Mutating a Minibinder Against an XRE Family Regulator

The target was an XRE family transcriptional regulator from Lacticaseibacillus, or possibly one domain of it. Its site spanned short helices and adjoining loops, mixing hydrophobic, polar and charged side chains.

Target sequence: MIDAAPKMILLRGLQMDNYDKARKVLQSMALSKIAQETGISIGQIWHYRDRYEGIQKAPPAYVERIASLYRKKRV

Starting binder, 90 residues: SLRVLKMLLKRFKREIKAAKTIAEKLDLILNFLSDVRRELPEKEAKKFVDAVLEAFKGKTDAQVTEKDLKKAADRAIKDMKKIIKEKENQ

Predicted complex (target, then binder):
Amino acid sequence: MIDAAPKMILLRGLQMDNYDKARKVLQSMALSKIAQETGISIGQIWHYRDRYEGIQKAPPAYVERIASLYRKKRV
Amino acid sequence: SLRVLKMLLKRFKREIKAAKTIAEKLDLILNFLSDVRRELPEKEAKKFVDAVLEAFKGKTDAQVTEKDLKKAADRAIKDMKKIIKEKENQ
Repeated sequence: MIDAAPKMILLRGLQMDNYDKARKVLQSMALSKIAQETGISIGQIWHYRDRYEGIQKAPPAYVERIASLYRKKRV
Repeated sequence: SLRVLKMLLKRFKREIKAAKTIAEKLDLILNFLSDVRRELPEKEAKKFVDAVLEAFKGKTDAQVTEKDLKKAADRAIKDMKKIIKEKENQ
């Protein structure tokens, strides 16, 4: 069931969760390790971190691969 | 600022000399690019970054060699020294 703006914000939050997760991974994890784990080239990974529009323009599959490295702390 | 650029270059030179693994050196280089980018106008930063990243053109992490790292680091140091010198003369 899709409702007005509050649920659009929640759904956009879920989409931004993948982008948000990817941005957090790019800011917190060594870029060499991200490139190793995702198979994405060094130059592309650097641009995704250091150009805001880079991650926004990345293929959705790449965003998902990077986001999959996100780990919430337990406890 | 010019003071920040000088500090970043000094720190990078020390850190890259001390680094032992390909991964450590790669990350130092990539982080240096990010730090410098934040201190330069966008067009100047892009030129600097693209020139250094040329050493890794089309390479994934597994394909990066010590030779690539030396080329990138040497280029980064050379070009940063040139930028600093030009800004001192402005």

In the starting model, the binder's second helix lay across the site. Its Leu26, Leu30 and Leu33 covered the surface around target Ile42 and Trp46, while its Asp27, Asn31, Ser34 and Arg37 supplied hydrogen bonds. The third helix and the following loop added further contacts.

All structures, and the effect of every sequence change, came from computational prediction rather than measurement. Each mutant was made from, and compared with, the best binder so far, called the template. Mutations always refer to the binder.

Consider first L33F with F56L, which was predicted to worsen binding greatly. Binder Leu33 had rested on target Trp46, and binder Phe56 on target Ile42. The mutant could not be placed reliably on the target. Both positions stayed hydrophobic, so shape probably mattered at one or both.

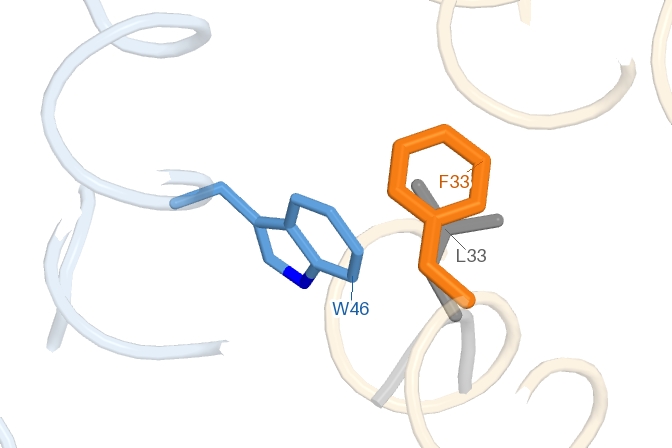
L33F beside target Trp46, with the old side chain gray, the new one orange and target residues blue, as in all close-ups. The close-ups each come from a single predicted structure, whose polar contacts are dashed; the description keeps to bonds found in a majority of the models.

When the binder received V4T and L53R, it was predicted to bind far more strongly. Position 4, in the first helix, made no lasting target contact in either form. In the third helix, Leu53 had only grazed target Gly43, Trp46 and His47, whereas Arg53 packed against Trp46. Arginine's long chain and flat, charged end suit an aromatic ring, making L53R the likelier cause, although it was not tested alone. Binder Asp61 also shifted onto target Ser41 and Ile42, hydrogen bonding to the latter's backbone. Meanwhile binder Phe56 and Lys59 lost their contacts with Ile42, and binder Leu26 left target Ser32. This mutant became the template.

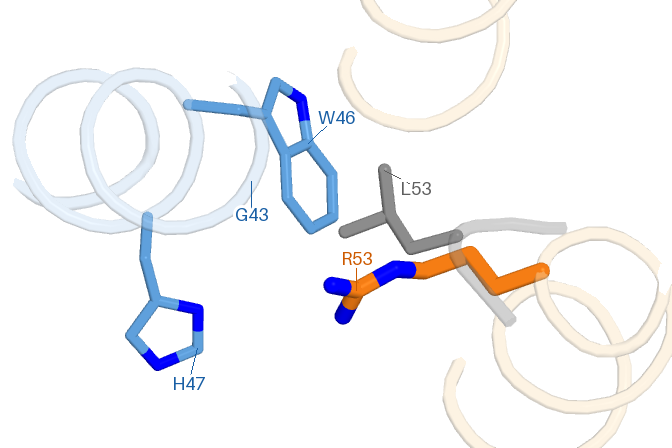
L53R with target Gly43, Trp46 and His47.

The prediction for L26A with L30I was a large loss of binding. Binder Leu26 had touched target Ile42, and binder Leu30 had nestled among target Leu31, Ile42 and Trp46. No dependable complex emerged. Alanine removes most of a leucine side chain and isoleucine branches closer to the backbone, so either could have loosened this hydrophobic center.

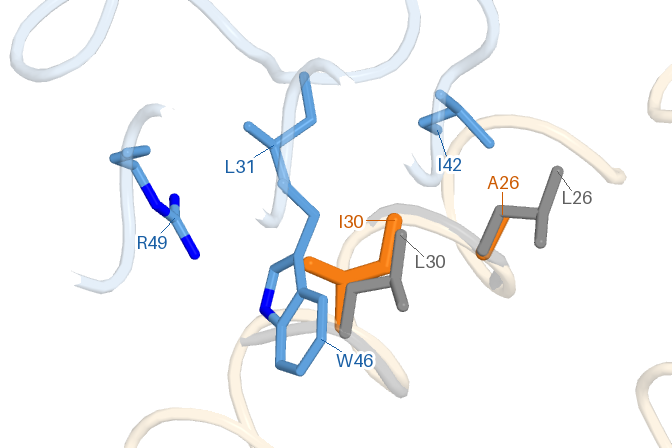
L26A and L30I with target Leu31, Ile42, Trp46 and Arg49.

Introducing L33E and D61N brought a steep decline in predicted binding. The mutant's position was uncertain, so its contacts could not be read. Glutamate put a charge where leucine had lightly touched target Trp46, a plausible penalty, while asparagine removed the loop's charge beside target Ser41 and Ile42.

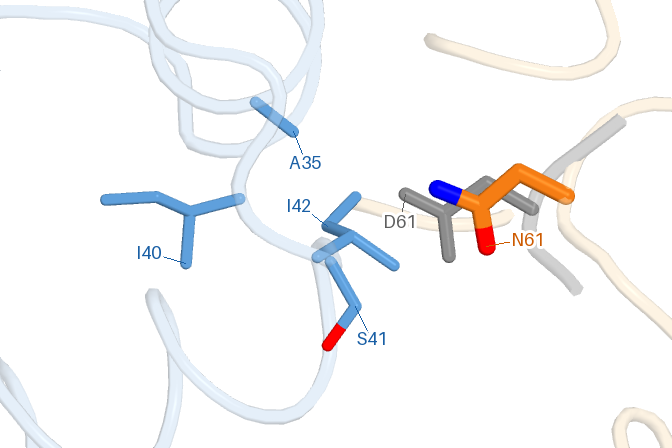
D61N with target Ala35, Ile40, Ser41 and Ile42.

Consider next L30F with D61N, which also made modelled binding much worse. Phe30 kept the leucine's contacts and reached target Gly43 as well. Asn61 stayed on target Ser41 and Ile42 and added a hydrogen bond to the backbone of target Ile40, while binder Arg37 gained contacts with target Asp50 and Arg51. These changes did not explain the loss: more contacts need not mean a better fit.

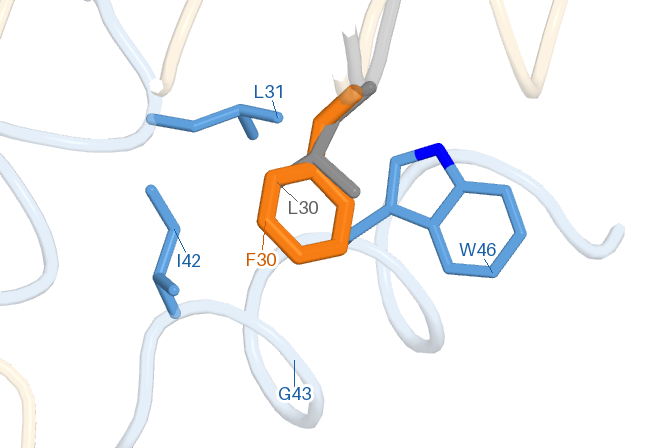
L30F with target Leu31, Ile42, Gly43 and Trp46.

With L26I and N31Y, the binder was expected to hold the target far less strongly. Binder Leu26 had lain against target Ile42, and binder Asn31 had hydrogen bonded to target Arg49. The model settled on no clear arrangement. A bulky tyrosine may have been unable to reproduce the small amide's bond, though the reshaping at position 26 could also have contributed.

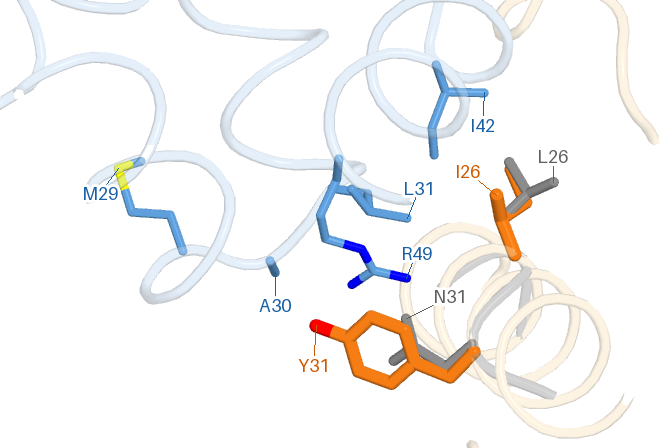
L26I and N31Y with target Met29, Ala30, Leu31, Ile42 and Arg49.

For L33A with R37K, the computed result was a major loss. In the template, binder Arg37 packed against target Asp50 and formed a salt bridge with it. Lysine keeps the charge but lacks arginine's broad hydrogen-bonding end, and alanine would withdraw from target Trp46. These remained only possible causes, since the mutant had no trustworthy placement.

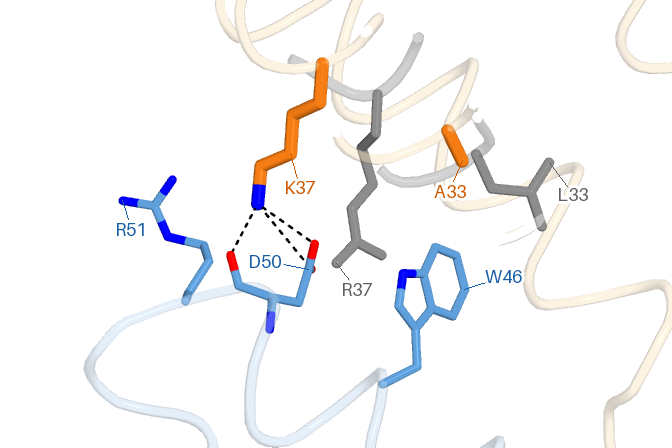
L33A and R37K with target Trp46, Asp50 and Arg51.

Introducing L33I and R37H at the same positions gave a sharp drop in predicted binding. Again the complex was poorly defined. Histidine is shorter than arginine and mostly neutral, so it would be a weak partner for target Asp50, while isoleucine would present a different shape to target Trp46.

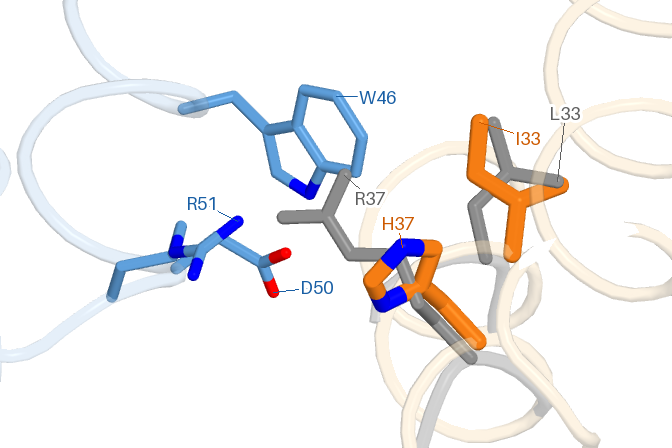
L33I and R37H with target Trp46, Asp50 and Arg51.

Consider S34E with D61K, which greatly weakened predicted binding. Binder Ser34 had hydrogen bonded to target Trp46, Arg49 and Asp50. Glutamate would bring bulk and a negative charge close to that aspartate, while lysine reversed the loop's charge near target Ser41 and Ile42. No convincing complex was found.

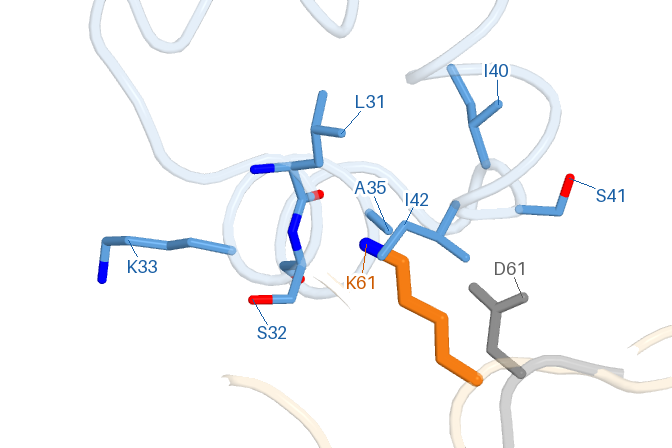
D61K with target Leu31, Ser32, Lys33, Ala35, Ile40, Ser41 and Ile42.

When S34E was paired with D61E instead, the binder was again expected to bind far more weakly. Its placement remained unresolved even though position 61 kept its negative charge. That cast suspicion on the shared replacement of the compact serine, without clearing either loop mutation.

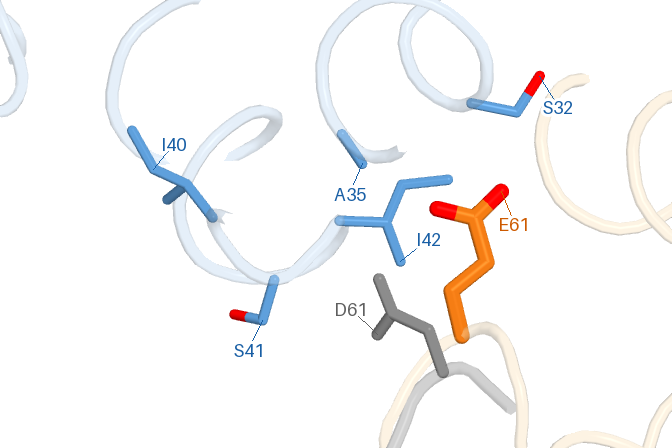
D61E with target Ser32, Ala35, Ile40, Ser41 and Ile42.

The prediction for R37S with V49E was a heavy loss of binding. Serine could not preserve the salt bridge from binder Arg37 to target Asp50, and glutamate replaced a third-helix valine that had packed against target Trp46. The model was too uncertain to show new contacts.

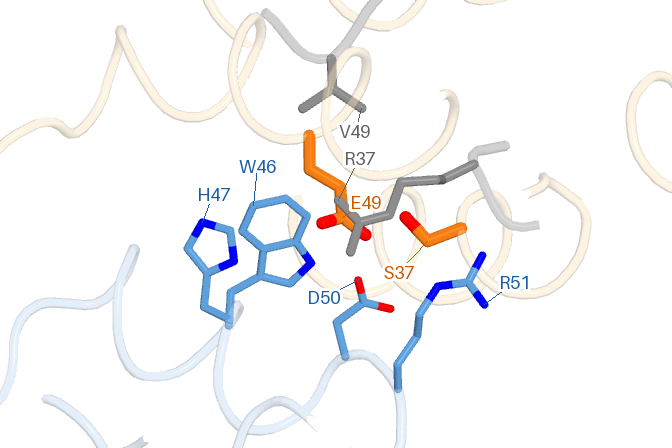
R37S and V49E with target Trp46, His47, Asp50 and Arg51.

Introducing S34N and R38V led to a large fall in computed binding. Binder Arg38 had no persistent target contact, whereas binder Ser34 sat among target Trp46, Arg49 and Asp50. The mutant lacked a well-defined binding position. Even asparagine may have been too large for the serine's place, although valine, a poor helix former, could have disturbed the second helix.

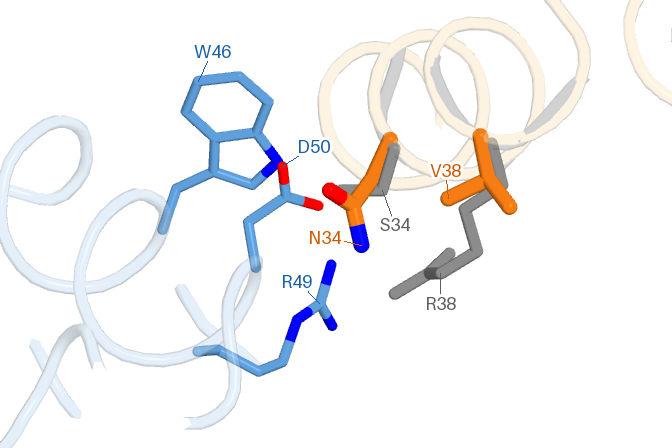
S34N and R38V with target Trp46, Arg49 and Asp50.

Consider A23N with D61L, which worsened predicted binding, though less drastically. Asn23, in the second helix, packed against target Ser32, which alanine had only brushed. Leu61 gave up the aspartate's contacts with target Ser41 and Ile42, including the hydrogen bond, and lay on target Ala35 and Gln36. Binder Leu26 returned to Ser32, binder Phe56 returned to Ile42, and binder Arg53 bonded to the backbone of target Gly43. The contacts gave no clear reason for the decline.

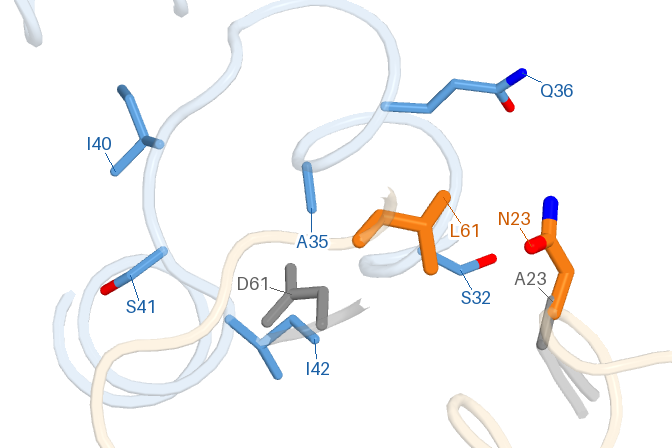
A23N and D61L with target Ser32, Ala35, Gln36, Ile40, Ser41 and Ile42.

Given L30H and R37H, the binder was predicted to bind much less strongly. One histidine put a polar ring where leucine had met target Leu31, Ile42 and Trp46, and the other replaced the charged partner of target Asp50. Either could explain why no reliable complex formed in the model.

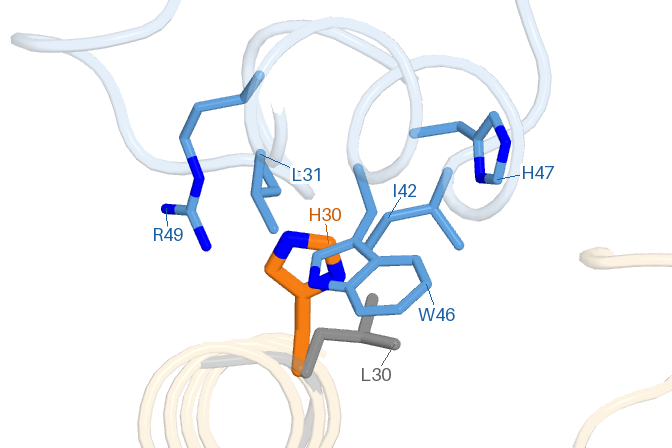
L30H with target Leu31, Ile42, Trp46, His47 and Arg49.

The computed result for D61F with R75Q was a gain in binding. Position 75, in the fourth helix, had no stable target contact before or after. Phe61 left target Ser41 and Ile42 and spread over target Ser32, Ala35 and Gln36. Leucine had also surrendered the hydrogen bond here but had not reached Ser32, so the broader ring may have covered this patch better. The accompanying mutations differed, however, leaving the credit uncertain. Binder Leu26 regained Ser32, binder Arg53 packed on target Gly43, and binder Arg37 bonded to the backbone of target Asp50, while binder Ser34 lost its bond to target Arg49. This mutant became the template, retaining V4T and L53R.

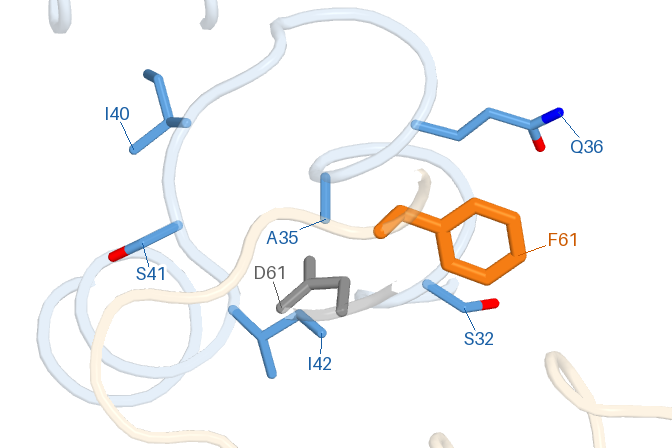
D61F with target Ser32, Ala35, Gln36, Ile40, Ser41 and Ile42.

Introducing D27Y and N31Y produced a severe decline in predicted binding. Binder Asp27 had hydrogen bonded to both the side chain and backbone of target Ser32, and binder Asn31 to target Arg49. The mutant could not be positioned with confidence. Large rings probably suited these close polar contacts poorly.

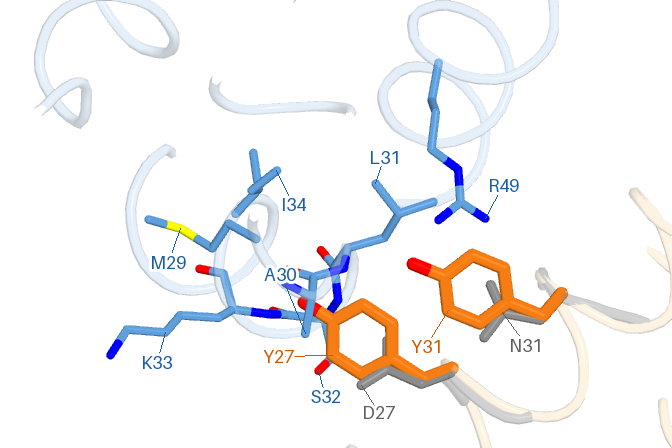
D27Y and N31Y with target Met29, Ala30, Leu31, Ser32, Lys33, Ile34 and Arg49.

Consider L33V with S34M, which left modelled binding far worse. Both new side chains packed against target Trp46, but methionine could not make the serine's hydrogen bonds to that residue and target Asp50. Binder Leu30 also lost its packing on target Ile42 and its backbone bond to Trp46, and binder Arg37 lost its bond to the Asp50 backbone. The disruption thus seemed to spread along the helix.

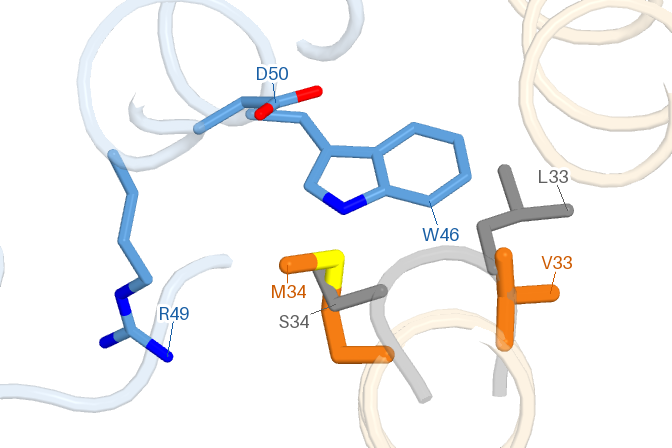
L33V and S34M with target Trp46, Arg49 and Asp50.

When R37S and V49E were made in the newer template, predicted binding was once more far weaker. This time the contacts could be read. Glu49 still touched target Trp46 and formed a salt bridge with target Arg51, and binder Ser34 recovered its bond to target Arg49. Ser37, however, made no steady contact. Apparently neither the new bridge nor the removal of a positive charge near Arg51 repaid the lost grip on target Asp50 or the cost of a charge beside Trp46.

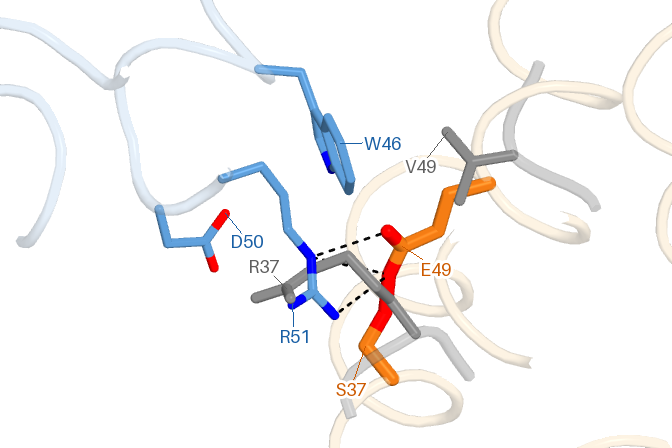
R37S and V49E with target Trp46, Asp50 and Arg51.

The best design overall carried V4T, L53R, D61F and R75Q. Its interface was confidently modelled, and it was predicted to bind far better than the starting binder.

Final binder: SLRTLKMLLKRFKREIKAAKTIAEKLDLILNFLSDVRRELPEKEAKKFVDAVREAFKGKTFAQVTEKDLKKAADQAIKDMKKIIKEKENQ

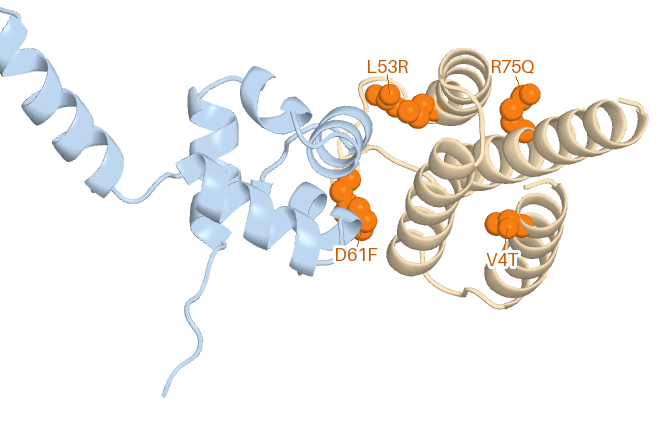
The whole final complex, with the target pale blue, the binder pale orange and side chains that differ from the start as orange spheres.

For this target, the predictions favored a hydrophobic center bordered by closely fitted polar groups. Binder Leu26 and Leu30, assisted by Phe56, Val64 and a backbone hydrogen bond from Lys59, engaged target Ile42. Binder Leu30, Leu33 and Val49 gathered around target Trp46, where a long arginine at binder position 53 was favored over leucine. At the border, the preferred binder residues were Asp27 for target Ser32, Asn31 for target Arg49, a small Ser34 for target Trp46 and Asp50, and Arg37 for the salt bridge to Asp50. A broad aromatic ring at binder position 61 appeared to suit target Ser32, Ala35 and Gln36.

The predictions disfavored resizing or reshaping the binder's leucines at 26, 30 and 33, placing acids at 33 or 49, enlarging Ser34, putting tyrosine at 27 or 31, and replacing Arg37, even with lysine. Because mutations came in pairs, each single preference remained an inference. The broader pattern favored preserving the contact face of the second helix and seeking gains from the third helix and the loop beyond it.